Scientist: How does a nanobody grip a surface that mixes charged side chains, exposed backbone and a few leucines? That is the problem posed by this toprim domain-containing protein from the Rhizobium/Agrobacterium group.

The target is: MLFRFGAIDALRLCVTEAAIDAMSLAAFEGLREGSLYLSTGGGWSPNTEAAIRRRAVRLGTQLVAATDANIQGETFASRLRDIADEAGCDWLRLTPPADDWNDALRAREAEKKQRENVGRRGLPHARRSRQG

The starting binder is: QVQLVESGGGLVQAGGSLRLSCGASGTTSSIDNMGWYRQASGKQRELVASISRRGRTRYADSVKGRFTISRDNAKNTVYLQMNSLKPEDTAVYYCKAILARGYYSVEYWGQGTQVTVSS

In silico complex, binder last:
């Protein structure tokens, strides 16, 4: 049985490896409209594969491979690509910018806090990027 | 920069035909799925047809038997042959393509081409 939450009629199916990563991705994206966030529970079973295939056949489905940024995560992403090819739906790889989505969310929030603290103290980090 | 350019839209009488084309430029990467979406005035954008890199097609029920999607991978181009057009097919038609960018995918959209079917 797949852990899942989000919009009941969602066509954007974000597949992660653990429930905390599904929740972290949703938070990272700000609960992107039309999304269902799924977790495989750290494995790949015939029941997991069948549940994903049943969802993939709906017209307009996007299978978003949001699995971890490591060899196992890429293996699962490749399996999702095969499912999408067979179902005739979209496949997208959405790799976390850290080892997993929980780490990515924590790192982004820590960097945001650090920049806010530096800005409030008025430190001379005055080098700016001049972009048109 | 990746750009999708649609062409082939226009005004046509009911029962007529149009052929839409969408070329992708600014990439050497293989394109995964390509597709056509449409948005009628005051309505939400809906999938019309999609085609995978292996050639597997999907169609909205409202266009099955009348529309045919195809692609030319050498030209990074997707086509939509629209036959037996009905006034309800009137919409802005958008091309979509999904490309791999390293370890992640990016979804690109064209600017749209108007199709108007008069009764």
């Amino acid at each position: 049985m797949l852990f899942r939450f989000g919009a009941i009629d969602a066509l954007r199916l974000c597949v992660t490896e653990a429930a905390i990563d599904a929740m972290s991705l949703a938070a990272f994206e700000g609960l992107r409209e039309g999304s269902l966030y799924l977790s495989t529970g750290g494995g790949w079973s015939p029941n997991t594969e069948a549940a994903i295939r049943r969802r993939a056949v709906r017209l307009g489905t996007q299978l978003v491979a949001a699995t971890d940024a490591n060899i196992q995560g890429e293996t699962f992403a490749s399996r999702l690509r095969d499912i999408a090819d067979e179902a005739g739906c979209d496949w997208l790889r959405l790799t976390p910018p850290a080892d997993d989505w929980n780490d990515a969310l924590r790192a982004r929030e820590a960097e945001k806090k650090q920049r806010e603290n530096v800005g409030r103290r008025g430190l001379p980090h005055a080098r700016r990027s001049r972009q048109g | 920069q990746v750009q999708l350019v649609e062409s082939g839209g226009g005004l046509v009488q009911a029962g007529g035909s149009l052929r839409l084309s969408c070329g992708a430029s600014g990439t050497t990467s293989s394109i995964d799925n390509m597709g056509w979406y449409r948005q009628a005035s005051g309505k939400q954008r809906e999938l019309v047809a999609s085609i995978s890199r292996r050639g597997r097609t999907r169609y909205a029920d409202s266009v099955k038997g009348r529309f045919t999607i195809s692609r030319d991978n050498a030209k990074n181009t997707v086509y939509l042959q629209m036959n037996s057009l009905k006034p309800e097919d009137t919409a802005v038609y958008y091309c979509k393509a999904i490309l791999a960018r390293g370890y992640y995918s990016v979804e690109y959209w064209g600017q749209g081409t108007q199709v108007t079917v008069s009764s």

Colleague: In the starting model, CDR3 runs along the target's strand around Leu92, while CDR1 and CDR2 meet the neighbouring helix and loop. Numbering is sequential along each chain, not by an antibody scheme. All structures and outcomes here are computed, with no affinity measurements behind them. Each design is compared with the best so far, the template.

Scientist: Before I order threonine in place of Tyr103, in CDR3, does it hurt binding?

Colleague: No, it is predicted to help, and this becomes the template. Both residues hydrogen-bond to the target's Thr95 through their backbone. The ring seems dispensable, but the contacts don't explain the gain.

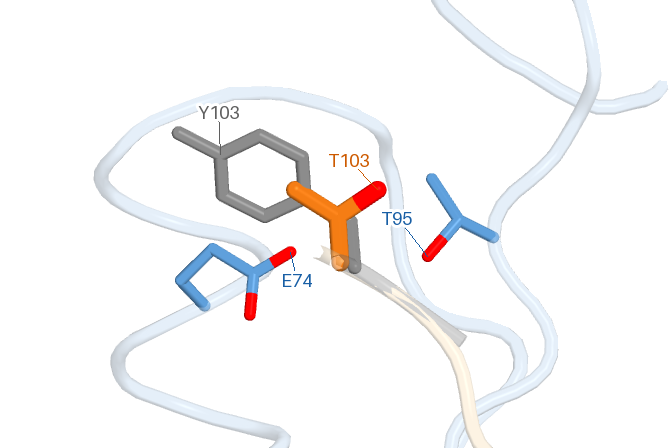
Threonine (orange) in place of Tyr103 (gray), with the target's Glu74 and Thr95 in blue. Here and below, any dashes link polar atoms that lie close in one sampled model; the discussion ignores those that don't recur across predictions.

Scientist: Does leucine in place of Ile98, also in CDR3, make the binder less effective?

Colleague: Yes, far less in the prediction. Isoleucine rests against the target's Asp90 and Leu92, whereas the leucine design finds no reliable binding position. The two are isomers, so shape probably matters here.

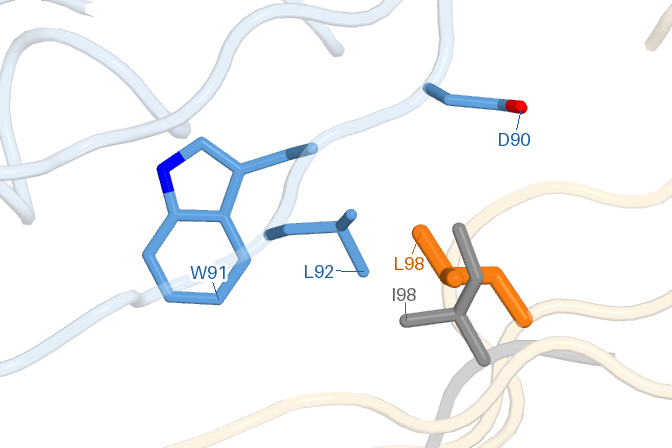
Leucine in place of Ile98, with the target's Asp90, Trp91 and Leu92.

Scientist: How would you categorise tryptophan in place of the binder's Arg58, in CDR2?

Colleague: Strongly affinity-reducing, as modelled. The arginine hydrogen-bonds to the backbone of the target's Val57 and Ala87 and lies against Leu59 and Gly88. With tryptophan, the complex cannot be placed with confidence. A rigid ring presumably cannot reproduce arginine's reach and spread of donors.

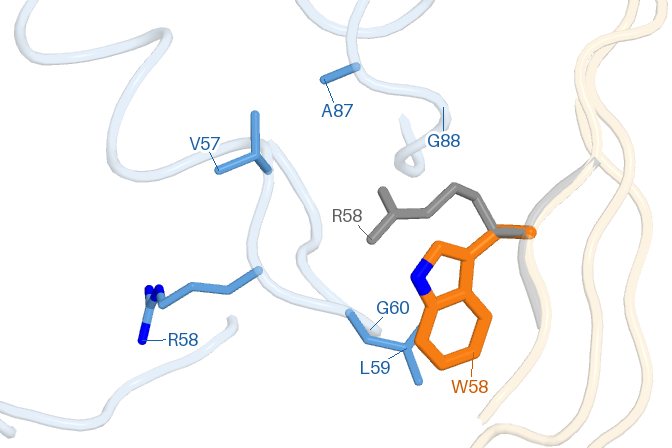
Tryptophan in place of the binder's Arg58, laid onto the template's pose near the target's Val57, Leu59, Ala87 and Gly88.

Scientist: Is glycine in place of Asp32, in CDR1, worth synthesizing for tighter binding?

Colleague: No, it is expected to bind far worse. The salt bridge to the target's Arg81 disappears, and glycine makes no lasting contact. The binder's Asn33 also loses its bond to the target's Cys89 backbone. New contacts from CDR2 apparently cannot compensate.

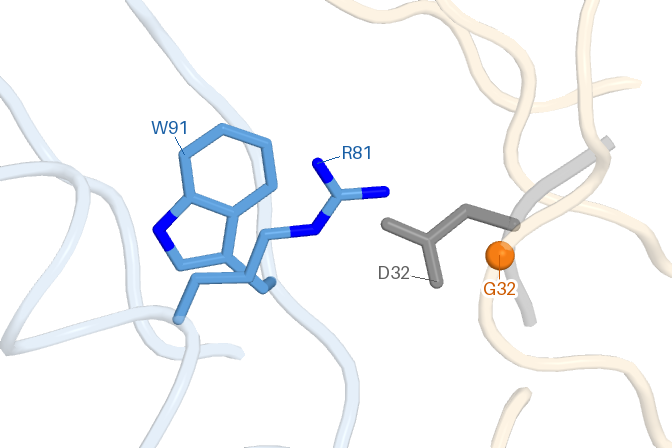
Glycine in place of Asp32, with the target's Arg81 and Trp91.

Scientist: Would ordering leucine in place of Ser105, in CDR3, cost me binding?

Colleague: Yes, predicted binding suffers badly. Serine touches the target's Leu92 and hydrogen-bonds to the Arg93 backbone, both through its own backbone and through its side chain. Leucine leaves no dependable pose, so the cause is uncertain; its forked shape may sit poorly against the strand.

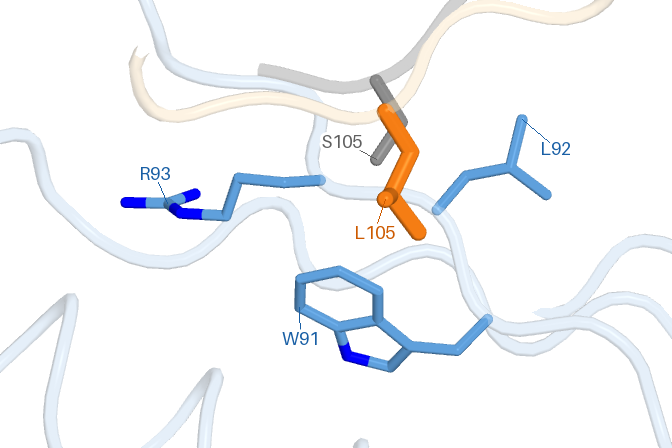
Leucine in place of Ser105, laid onto the template's pose beside the target's Trp91, Leu92 and Arg93.

Scientist: Is the binder less effective with valine in place of Ile98?

Colleague: Yes, much less, by prediction. Valine keeps isoleucine's branching but is a carbon shorter, and only grazes the target's Asp90, Trp91 and Leu92. The binder's Asn33 again loses its bond to the target's Cys89, while CDR2 picks up contacts. Taken with leucine, this suggests that both length and branching count.

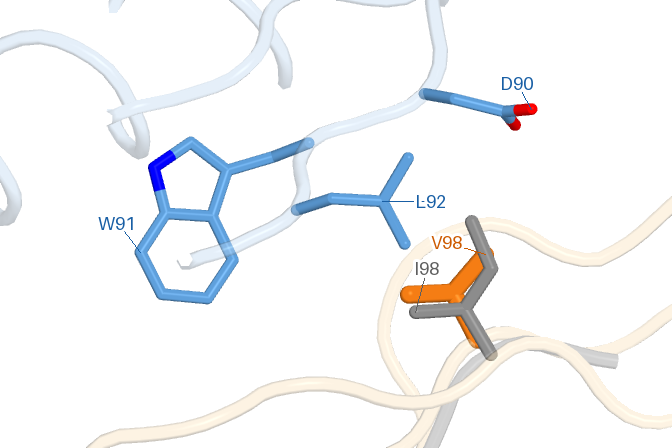
Valine in place of Ile98, with the target's Asp90, Trp91 and Leu92.

Scientist: Which category fits histidine in place of Thr103?

Colleague: Affinity-neutral in the model, so threonine stays. Histidine keeps the backbone bond to the target's Thr95 and reaches Glu74, touching it and forming a hydrogen bond. An exposed polar contact may barely repay the cost of shedding water.

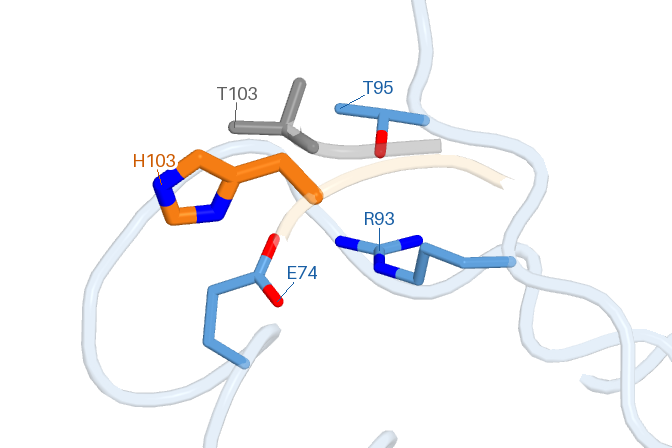
Histidine in place of Thr103, with the target's Glu74, Arg93 and Thr95.

Scientist: For tighter binding, should I make tyrosine in place of Arg53, in CDR2?

Colleague: No, it is predicted to bind worse. Arginine forms a salt bridge with the target's Asp85, though it sits near the similarly charged Arg81. Tyrosine holds no consistent contact, so the bridge appears to be worth more than relief from that repulsion.

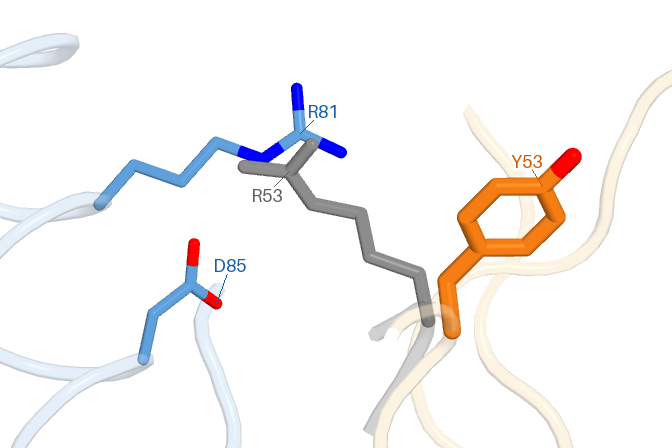
Tyrosine in place of Arg53, with the target's Arg81 and Asp85.

Scientist: Before isoleucine in place of the binder's Arg58 goes on the order sheet, does it hurt?

Colleague: Yes, computed binding drops sharply. Isoleucine still touches the target's Leu59, but loses Gly88 and the backbone bonds to Val57 and Ala87, although the binder's Ser50 gains a bond to the target's Gly88. As with tryptophan, hydrophobic bulk seems a poor substitute for arginine's hydrogen bonds.

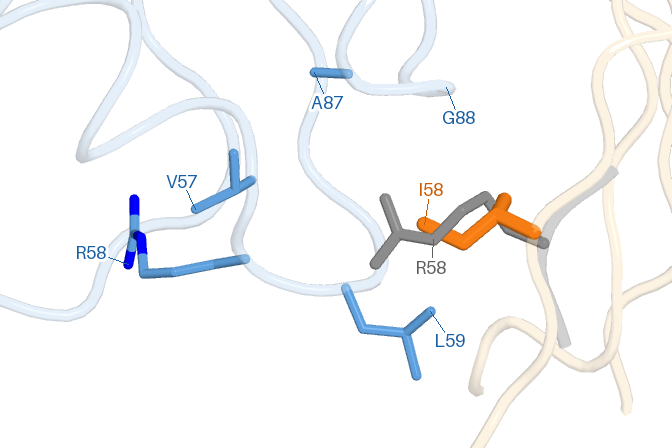
Isoleucine in place of the binder's Arg58, with the target's Val57, Leu59, Ala87 and Gly88.

Scientist: Does isoleucine in place of Arg56, in the same loop, weaken the binder?

Colleague: No, it is predicted to be about equally effective, and the template stands. Isoleucine gives up a bond to the target's Asp85 backbone but stays against Gly88. Nearby contacts reshuffle, with the binder's Ser50 bonding to that glycine and its Arg54 meeting the target's Asp85, which may offset the loss.

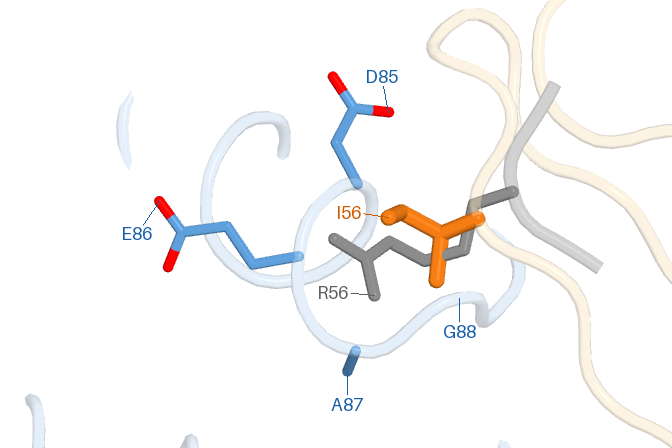
Isoleucine in place of Arg56, with the target's Asp85, Glu86, Ala87 and Gly88.

Scientist: How do you classify threonine in place of Ser50, in CDR2?

Colleague: Neutral for predicted affinity, and it isn't carried forward. Either residue only brushes the target's Gly88, so the extra methyl group seems to find little to do.

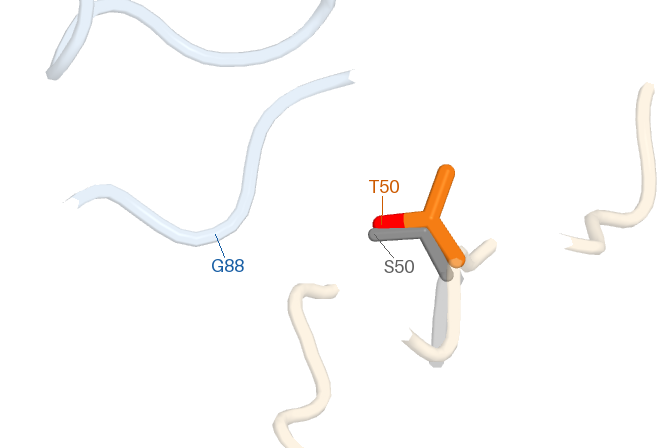
Threonine in place of Ser50, with the target's Gly88.

Scientist: Is phenylalanine in place of Tyr104, in CDR3, worth making?

Colleague: Probably not; modelled binding looks unchanged, so tyrosine stays. It skims the target's Arg93 and Thr95, and phenylalanine does the same while also brushing Leu94. The hydroxyl apparently contributes little.

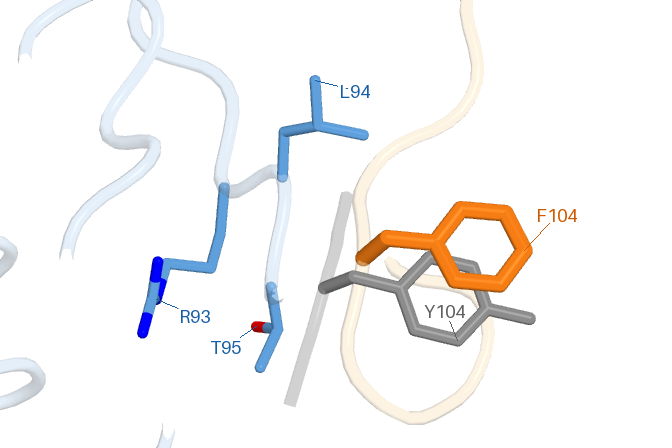
Phenylalanine in place of Tyr104, with the target's Arg93, Leu94 and Thr95.

Scientist: If I order leucine in place of Arg53, does binding suffer?

Colleague: Yes, heavily, according to the prediction. Like tyrosine, leucine forfeits the salt bridge to the target's Asp85 and settles on nothing else. Both results point to a need for positive charge, though the contacts don't show why leucine fares worse.

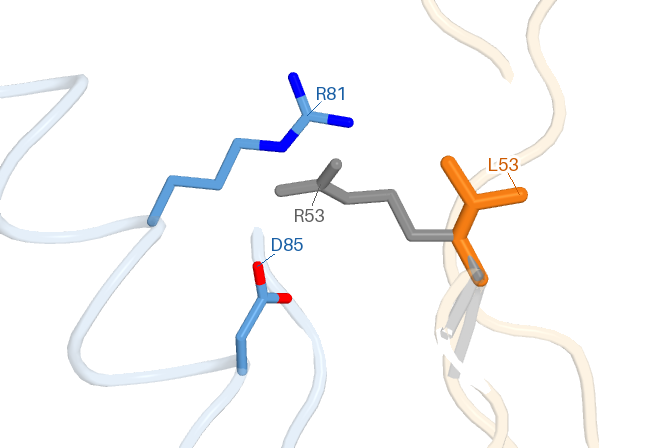
Leucine in place of Arg53, with the target's Arg81 and Asp85.

Scientist: Does arginine in place of Tyr104 render the binder less effective?

Colleague: No, it is predicted to be more effective, and becomes the template. Where the ring made only glancing contact, arginine lies along the target's Leu94 and hydrogen-bonds to the Thr95 backbone. The binder's Thr103 gains a bond to that threonine too. A long, flexible donor seems to reach what neither ring could.

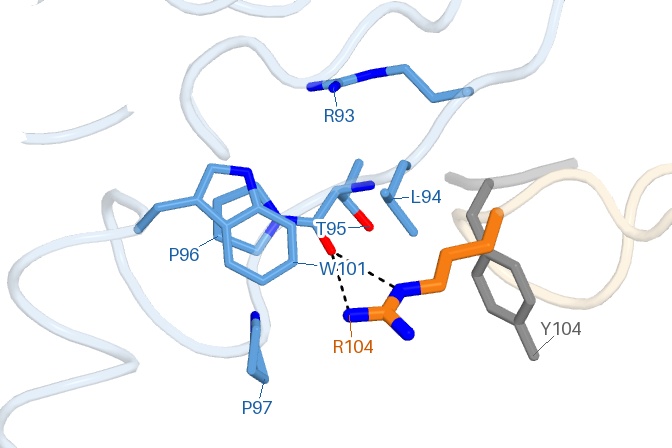
Arginine in place of Tyr104, with the target's Arg93, Leu94, Thr95 and Pro97.

Scientist: How would you categorise tyrosine in place of Thr103, restoring the original residue?

Colleague: Strongly affinity-reducing in the model. Threonine nestles against the target's Thr95, bonding through backbone and side chain; tyrosine gives that up and meets Pro97 instead. The binder's Arg104 loses its bond to the target's Thr95, and its Asn33 trades bonds to the target's Cys89 and Asp90 for one to Trp91. With arginine next door, the large ring probably shifts the interface.

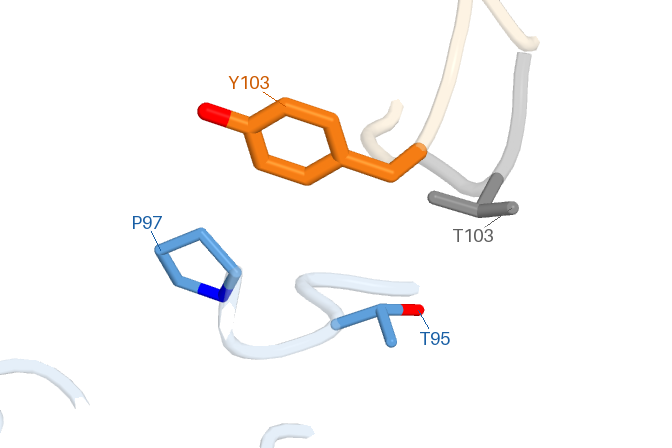
Tyrosine in place of Thr103, with the target's Thr95 and Pro97.

Scientist: Is tyrosine in place of Ser105 worth synthesizing if I want tighter binding?

Colleague: Likely yes; predicted binding improves, and it becomes the template. Serine's side-chain bond goes, but the backbone pairing with the target's Arg93 survives, and the ring spreads across Trp91, Leu92 and Arg93. The binder's Arg104 now leans on the target's Arg93, while its Thr103 loses the backbone bond to the target's Thr95. A flat ring may suit this surface better than leucine, though leucine was tried on an earlier template.

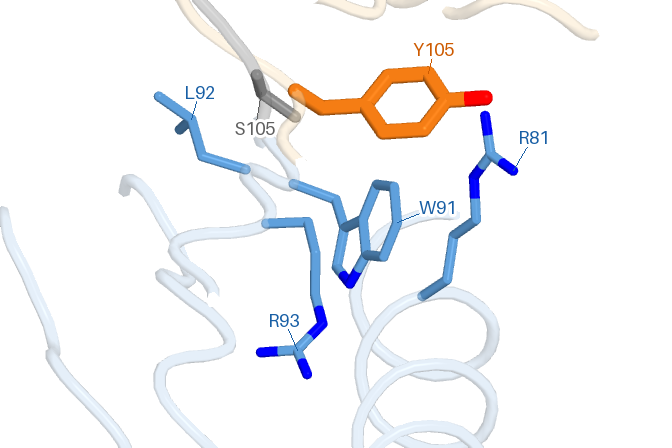
Tyrosine in place of Ser105, with the target's Arg81, Trp91, Leu92 and Arg93.

Scientist: Which design is best overall?

Colleague: That last one, carrying Thr103, Arg104 and Tyr105. Its interface is confidently modelled, and it is predicted to bind far better than the start.

Its sequence is: QVQLVESGGGLVQAGGSLRLSCGASGTTSSIDNMGWYRQASGKQRELVASISRRGRTRYADSVKGRFTISRDNAKNTVYLQMNSLKPEDTAVYYCKAILARGTRYVEYWGQGTQVTVSS

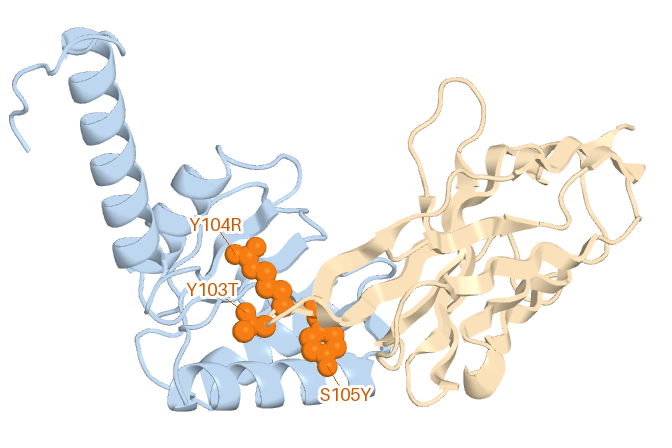
The whole final complex, with the target pale blue, the binder pale orange and the substituted side chains as orange spheres.

Scientist: So what does this target want from a binder?

Colleague: The predictions favor matched charges at the helix: the binder's Asp32 against the target's Arg81, and its Arg53 against the target's Asp85. They favor arginine at binder position 58 to bond with exposed backbone, and isoleucine at 98 against the target's Asp90 and Leu92. The binder's Asn33 and Lys96 also engage the target's Asp90, though neither was varied.

Further along CDR3, they favor a compact polar residue at 103, a long hydrogen-bond donor at 104 and a flat aromatic at 105, together covering the target from Trp91 to Thr95. Binder positions 50 and 56 tolerate the substitutions tried. The predictions argue against removing the charges at 32, 53 or 58, even conservative swaps at 98, leucine at 105, and tyrosine at 103, especially beside Arg104.